Side-chain changes in a minibinder against a DUF4440 protein

The target was a DUF4440 domain-containing protein from Ktedonobacter racemifer DSM 44963, possibly a single domain of that protein. Its binding site spanned helix, strand and loop surfaces and mixed hydrophobic with charged side chains. The binder was a helical minibinder of 83 residues. All structures and binding outcomes described here were computed, and none was measured.

Target sequence: MHLDQPVQREILLVQEQFWKALKTRDASLLATILAPTFVGRSPGEPDQTRGEFITILTAFPISISEIAGEAIEVHVFGEVAVLTGVQVAQLHLPEGRVRSSRVMLSNVFRQEDLSWRMVLSHSFEIVQDL

Starting binder sequence: MFFSLFNLLLRLILEIYSDKDSEAVDRVFDEVMEYLDRVENGGDDGDEEDRQFRRLIRRMKDRLRDFRRRLRRREEEEEEEEQ

Predicted structure:
Amino acid sequence: MHLDQPVQREILLVQEQFWKALKTRDASLLATILAPTFVGRSPGEPDQTRGEFITILTAFPISISEIAGEAIEVHVFGEVAVLTGVQVAQLHLPEGRVRSSRVMLSNVFRQEDLSWRMVLSHSFEIVQDL
Amino acid sequence: MFFSLFNLLLRLILEIYSDKDSEAVDRVFDEVMEYLDRVENGGDDGDEEDRQFRRLIRRMKDRLRDFRRRLRRREEEEEEEEQ
Repeated sequence: MHLDQPVQREILLVQEQFWKALKTRDASLLATILAPTFVGRSPGEPDQTRGEFITILTAFPISISEIAGEAIEVHVFGEVAVLTGVQVAQLHLPEGRVRSSRVMLSNVFRQEDLSWRMVLSHSFEIVQDL
Repeated sequence: MFFSLFNLLLRLILEIYSDKDSEAVDRVFDEVMEYLDRVENGGDDGDEEDRQFRRLIRRMKDRLRDFRRRLRRREEEEEEEEQ
């Protein structure tokens, strides 16, 4: 358990870079975080390739002003790590409208060479009009 | 994630329509259509998954056009009733 703290910290840093890439619409940064075999998965829609996922998220007409995690946990199983928790963001929609967003995440990372890359993002929106 | 983001934009259109700001409805509709065009063109390889994704995007664009036509028809009916 205590031997996992450095890996857990590394995974959290990669996840922070992922959120930074979403905020800045940085397709190149996303491409370094996502494995070539990456799958984006959400209920009720087809799986997305790395290229499709990057395009969808960097071209979207919604800006993110804040994004962070709540109740984030990282579980390490050798060269695989699973991050779970809730992604919370403030979204700026067209016409000056602002909404909060909560997304349940299960992100799987695999160690490739000396770095960790995301191989799966399984996510779904938590409806939040309350 | 893609469908939930798309649905968020559709809800926005309905909210603006309820506010009776038809010019804003048109602006948001145009932005969503431009977004779908960018997504459709951004996955440029010829494999089957890309073809399926592009078919999905084209269907979504058709549904969005139908939605716009329905809103315009409803708008016209409301204007006639106020006469």

Each trial changed the running best, initially the starting binder, and was compared with it.

Trial 1. F2P/V39A was predicted to weaken binding greatly. In helix 1, F2 had hydrogen-bonded through its backbone to target E45 and touched target I56. Proline, which has no backbone NH, lay against target Q48, F53 and I56 without that bond. In helix 2, alanine lost the contacts V39 had made with target T55 and I56.

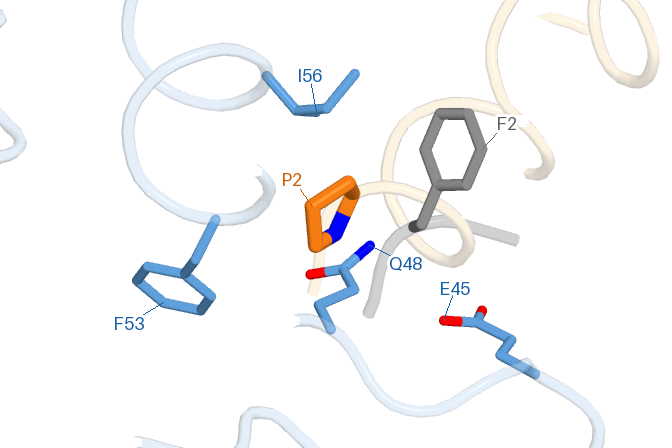
F2P beside target E45, Q48, F53 and I56, with the old side chain in gray, the new one in orange and target residues in blue. Dashes in these pictures mark polar contacts in a single prediction; the text goes by what most predictions agree on, which may be fewer bonds.

Trial 2. With L5N/E15K/D50A, predicted affinity fell sharply, and the binder could not be placed reliably. In helix 1, L5 had rested on target F60, and E15 had formed salt bridges with target R97 and R99. A polar residue at the first position and a reversed charge at the second probably outweighed any relief from removing D50, in helix 3, from beside target E52.

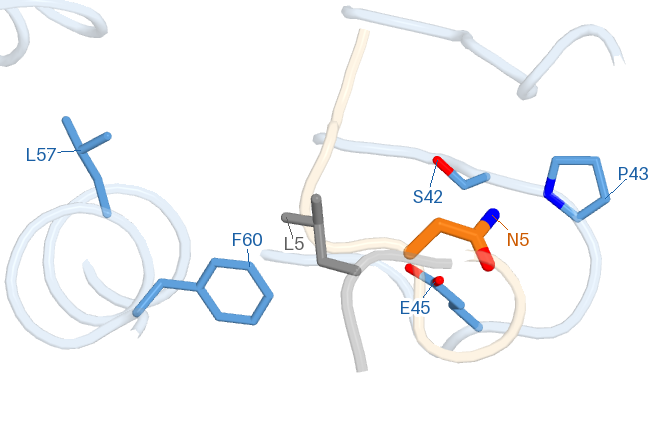
L5N with target S42, P43, E45, L57 and F60.

Trial 3. The modelled interface deteriorated severely under S4A/L5G/E15G, leaving no dependable pose. S4 had only grazed target E45 and E125. The glycines removed the side chains that met target F60, R97 and R99, and may also have destabilized helix 1.

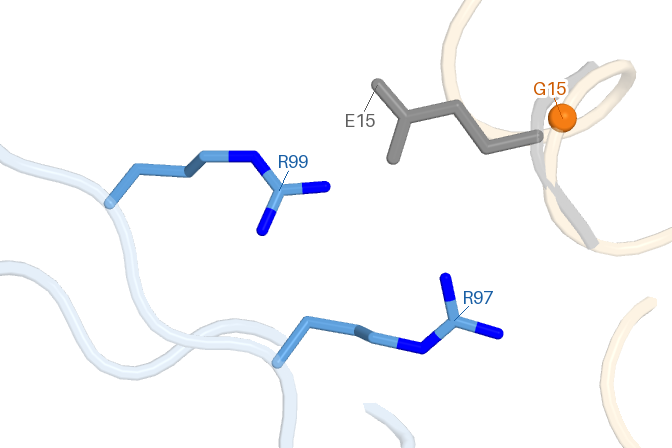
E15G, laid onto the earlier design's pose, with target R97 and R99.

Trial 4. M1Q/F53Y caused a large fall in predicted affinity, with no settled placement. The terminal M1 had touched target L57 and made backbone hydrogen bonds to target S42 and E45. Binder F53, in helix 3, had lain against target E52 and I56. Both replacements added polarity, which may have suited these packing roles poorly.

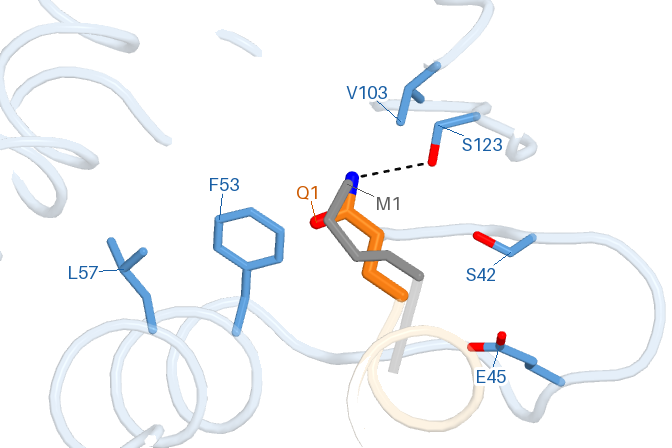
M1Q with target S42, E45, F53, L57, V103 and S123.

Trial 5. L9Y/A24Y was predicted to weaken binding substantially, and the pose became uncertain. L9, in helix 1, had nestled among target F60, P61, I62 and P94, while A24, in helix 2, had touched target E95. Either site may have lacked room for tyrosine.

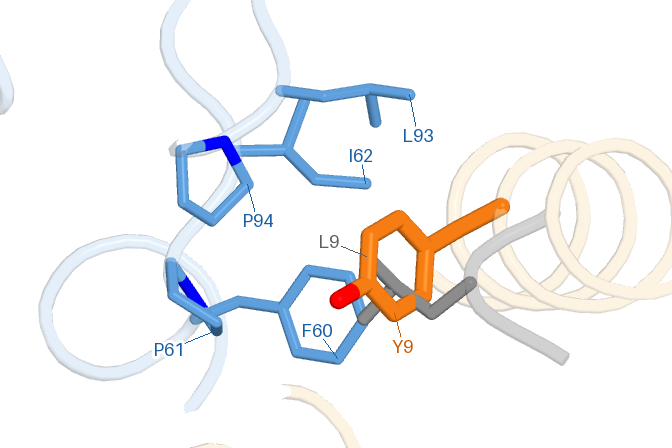
L9Y with target F60, P61, I62, L93 and P94.

Trial 6. Predicted affinity dropped steeply with F2E/L12D, and the binder shifted. E2 hydrogen-bonded to target Q48 but lost the contacts with target E45 and I56. In helix 1, D12 gained salt bridges to target R97 and R99 but gave up the leucine's contact with target P94. The new polar bonds apparently did not repay the lost hydrophobic packing.

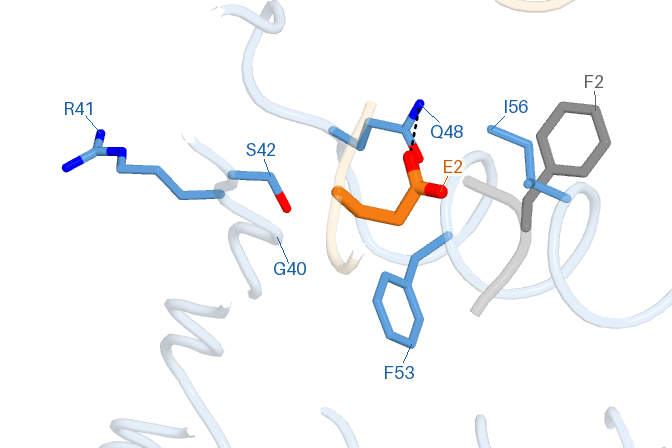
F2E, with the old binder laid onto the new pose, near target G40, R41, S42, Q48, F53 and I56.

Trial 7. F2P/S4E was predicted to strengthen binding and became the running best. P2 lay against target Q48, F53, I56 and L57. Where serine had made little contact, the longer E4 hydrogen-bonded to target S42, S123 and the F124 backbone. The binder's N-terminus gave up its backbone bonds to target S42 and E45, while M1 reached target L22, Q87 and S123. Since F2P also appeared in trial 1, the different outcome probably reflected gaining E4, keeping V39, or both.

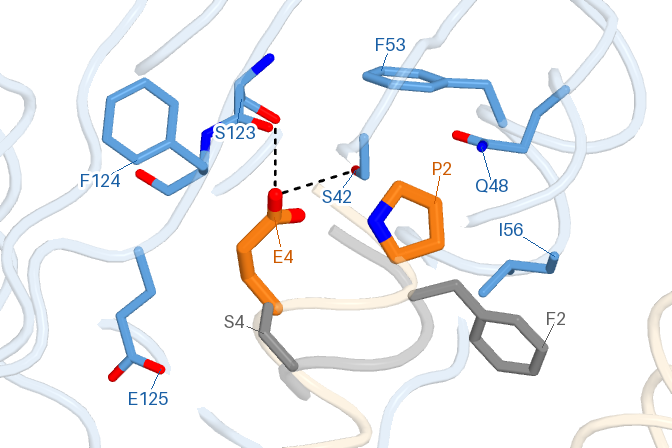
F2P/S4E with target S42, Q48, F53, I56, S123, F124 and E125.

Trial 8. Under D19P/R27E, the modelled interface deteriorated markedly. Proline removed the salt bridge from D19 to target R97 and may have distorted helix 1. In helix 2, the bridge from R27 to target E95 gave way to two neighbouring negative charges. Binder I16 and A24 also lost touch with target E95.

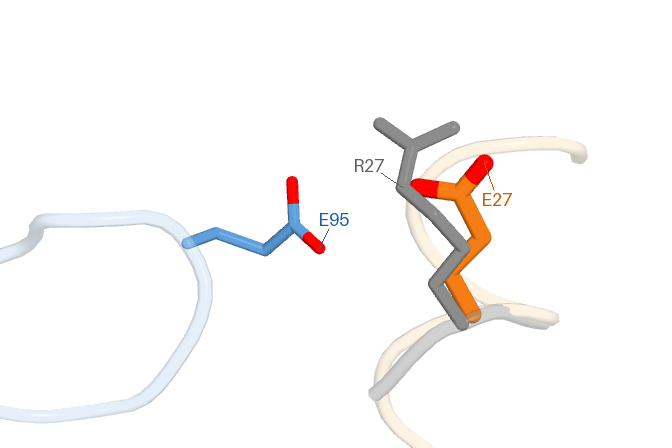
R27E with target E95.

Trial 9. M1L/R63E lowered predicted affinity greatly and left the pose unresolved. M1 had fitted against target L22, L57 and Q87, where branched leucine may have sat less comfortably. R63, in helix 3, had formed a salt bridge with target E45, which a glutamate would be expected to repel.

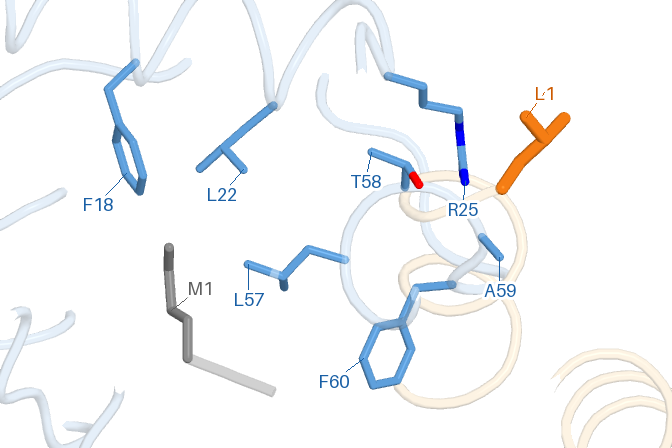
M1L, laid onto the earlier design's pose, with target F18, L22, R25, L57, T58, A59 and F60.

Trial 10. Predicted affinity rose with L5F/R59Y, and both changes were carried forward. L5 had touched target F60 and I62. Phenylalanine kept these and also reached target L57, I64 and L91, plausibly filling the hydrophobic patch more completely. In helix 3, Y59 replaced a salt bridge to target E45 with a hydrogen bond and stayed against target P46. The contributions of the two changes were not separated.

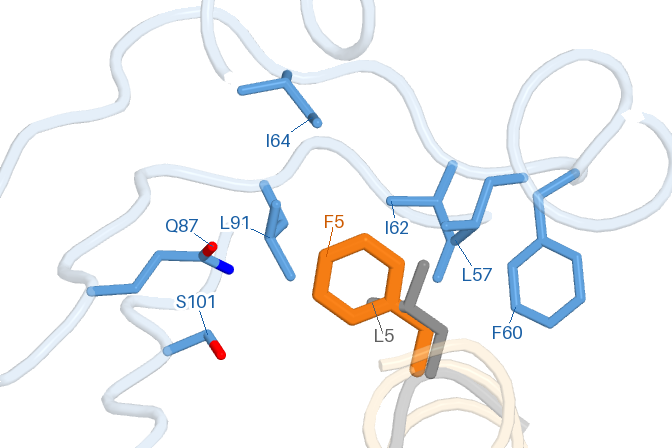
L5F with target L57, F60, I62, I64, Q87, L91 and S101.

Trial 11. F3G/Q52R/M60K was predicted to weaken binding. In helix 3, two residues that had made only faint contact gained salt bridges, R52 to target E52 and K60 to target E45. Glycine, however, gave up nearly all the packing of F3 against target E45, P46 and Q48, a loss that may have outweighed both bridges.

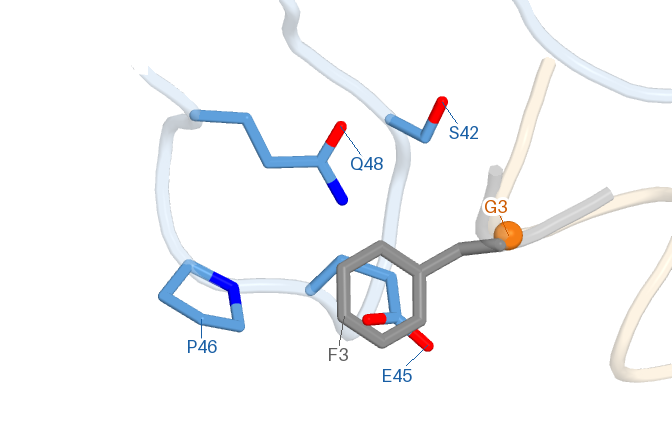
F3G with target S42, E45, P46 and Q48.

Trial 12. F6L/V28A produced a large predicted loss of affinity and no trustworthy pose. F6, in helix 1, had only brushed target F60, whereas V28, in helix 2, had rested on target P94 and E95. The smaller side chains may have loosened the interface or the binder's own core.

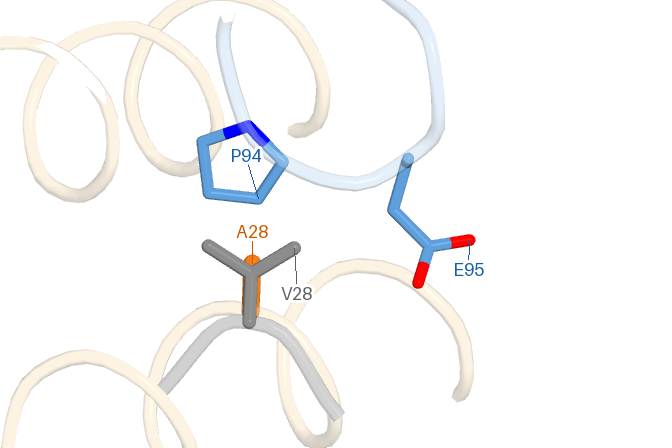
V28A, laid onto the earlier design's pose, with target P94 and E95.

Trial 13. The modelled interface deteriorated greatly with E4S/F5I/F53I, and the binder moved. S4 kept none of the glutamate's hydrogen bonds, and I5 retained only a faint contact with target F60. Binder I53 made no lasting contact where phenylalanine had met target E52, T55 and I56. Shortening the neighbouring residues 4 and 5 probably loosened the start of helix 1.

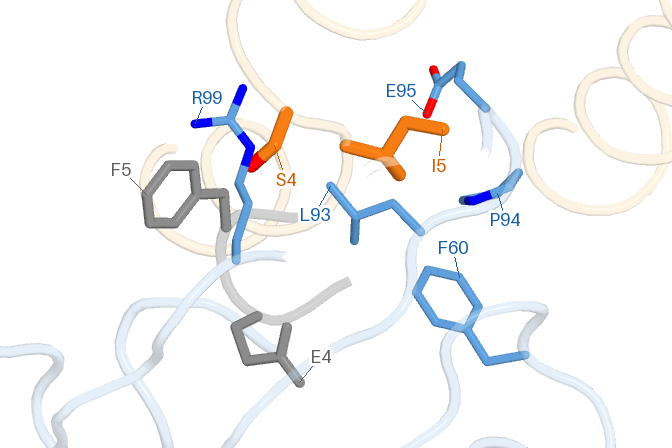
E4S/F5I, with the old binder laid onto the new pose, near target F60, L93, P94, E95 and R99.

Trial 14. E4Y/Y35F was predicted to weaken binding severely, and no reliable placement emerged. A bulky tyrosine was unlikely to reproduce the bonds from E4 to target S42 and S123. In helix 2, Y35 had lain on target A59, F60 and P61, and phenylalanine lacked the hydroxyl for its bond to the target I56 backbone.

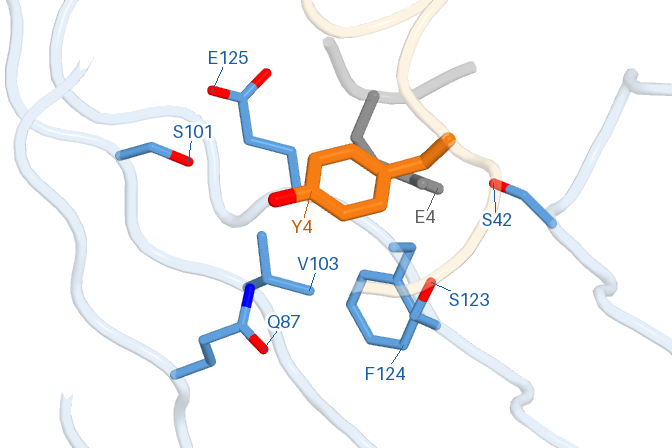
E4Y with target S42, Q87, S101, V103, S123, F124 and E125.

Trial 15. With E4S/L10M, predicted affinity again fell steeply, and the pose was indeterminate. L10, in helix 1, had made no persistent contact with the target. The likelier cause was therefore the loss of the bonds from E4 to target S42 and S123, although an effect of methionine on the fold could not be excluded.

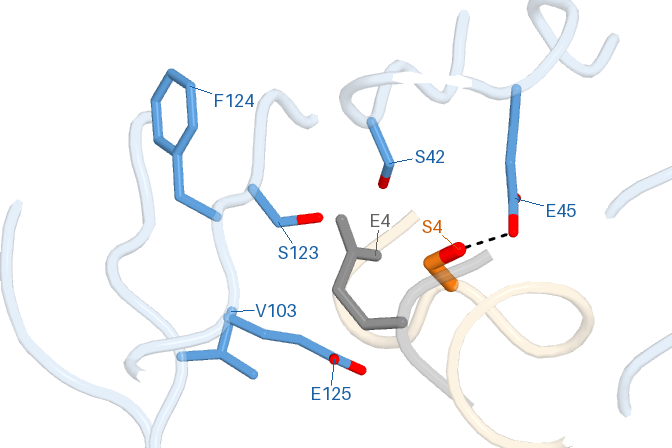
E4S with target S42, E45, V103, S123, F124 and E125.

Trial 16. F5E/R11Y was predicted to weaken binding greatly, leaving the binder's position in doubt. Glutamate put a charge in place of the ring that had met target L57, F60, I62, I64 and L91. Tyrosine removed the salt bridge from R11, in helix 1, to target E125. Either could have been costly.

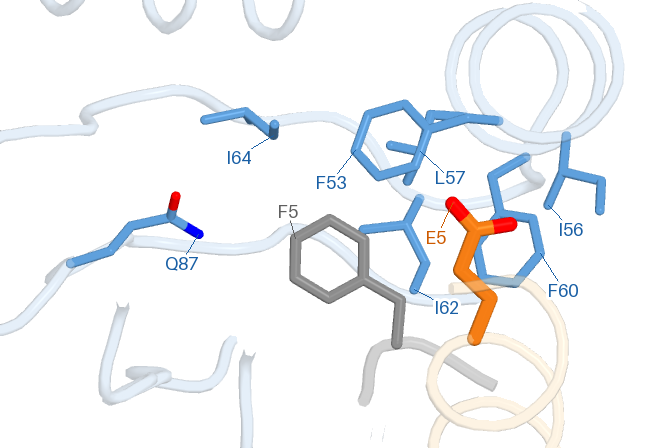
F5E, laid onto the earlier design's pose, with target F53, I56, L57, F60, I62, I64 and Q87.

Trial 17. The modelled interface improved with Y35S/Q52R/F53I, which became the running best. R52 formed a salt bridge with target E52 and touched target T49, while I53 lay against target G51, E52 and T55. S35 lost the tyrosine's hydrogen bond and most of its packing, but binder F6, L8 and V39 gained contacts with target F60, L91 and A59, respectively. The smaller residues may have let the helices settle differently. Q52R and F53I had each appeared in a variant with lower predicted affinity, so no single change could be credited.

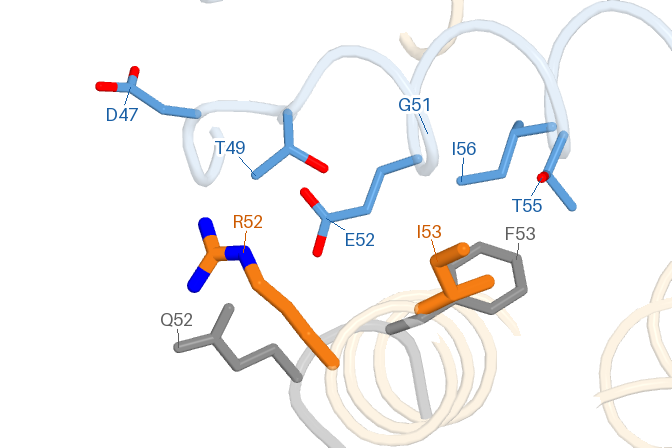
Q52R/F53I with target D47, T49, G51, E52, T55 and I56.

The best design overall was that of trial 17, carrying F2P/S4E/L5F/Y35S/Q52R/F53I/R59Y. Its interface was modelled with confidence, and it was predicted to bind far more strongly than the starting binder.

Final binder sequence: MPFEFFNLLLRLILEIYSDKDSEAVDRVFDEVMESLDRVENGGDDGDEEDRRIRRLIRYMKDRLRDFRRRLRRREEEEEEEEQ

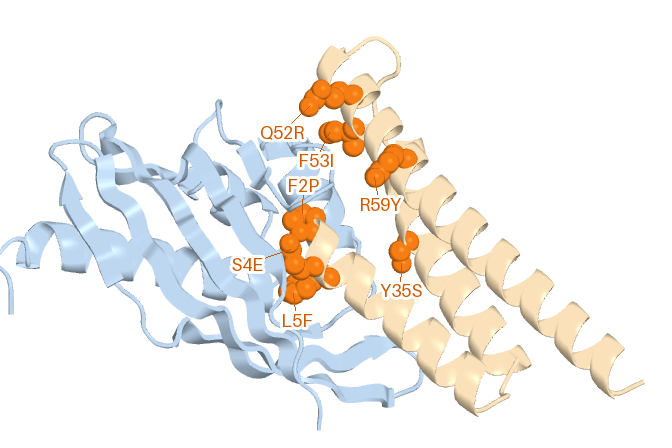
The whole final complex, with the target in pale blue, the binder in pale orange and the side chains that differ from the start as orange spheres.

The predictions favored an interface carried largely by binder helix 1, although every inference rested on changes made in combination. Glutamate suited position 4, where it reached target S42 and S123, and phenylalanine suited position 5, against target L57, F60, I62 and L91. Around them, binder M1, P2, F3, L9 and L12 supplied nonpolar packing, supported by V28 and V39 in helix 2 and I53 and Y59 in helix 3. The favored design also paired opposite charges: binder E15 with target R99, and binder R11, R27, R52 and R63 with target E125, E95, E52 and E45, respectively. The tyrosine at position 35 was dispensable in that design.

The predictions disfavored variants with serine or tyrosine in place of E4, smaller or polar residues at position 5, tyrosine at position 9, or reversed charges at positions 15, 27 and 63. They also argued against giving up hydrophobic packing in helix 1, even where new salt bridges formed.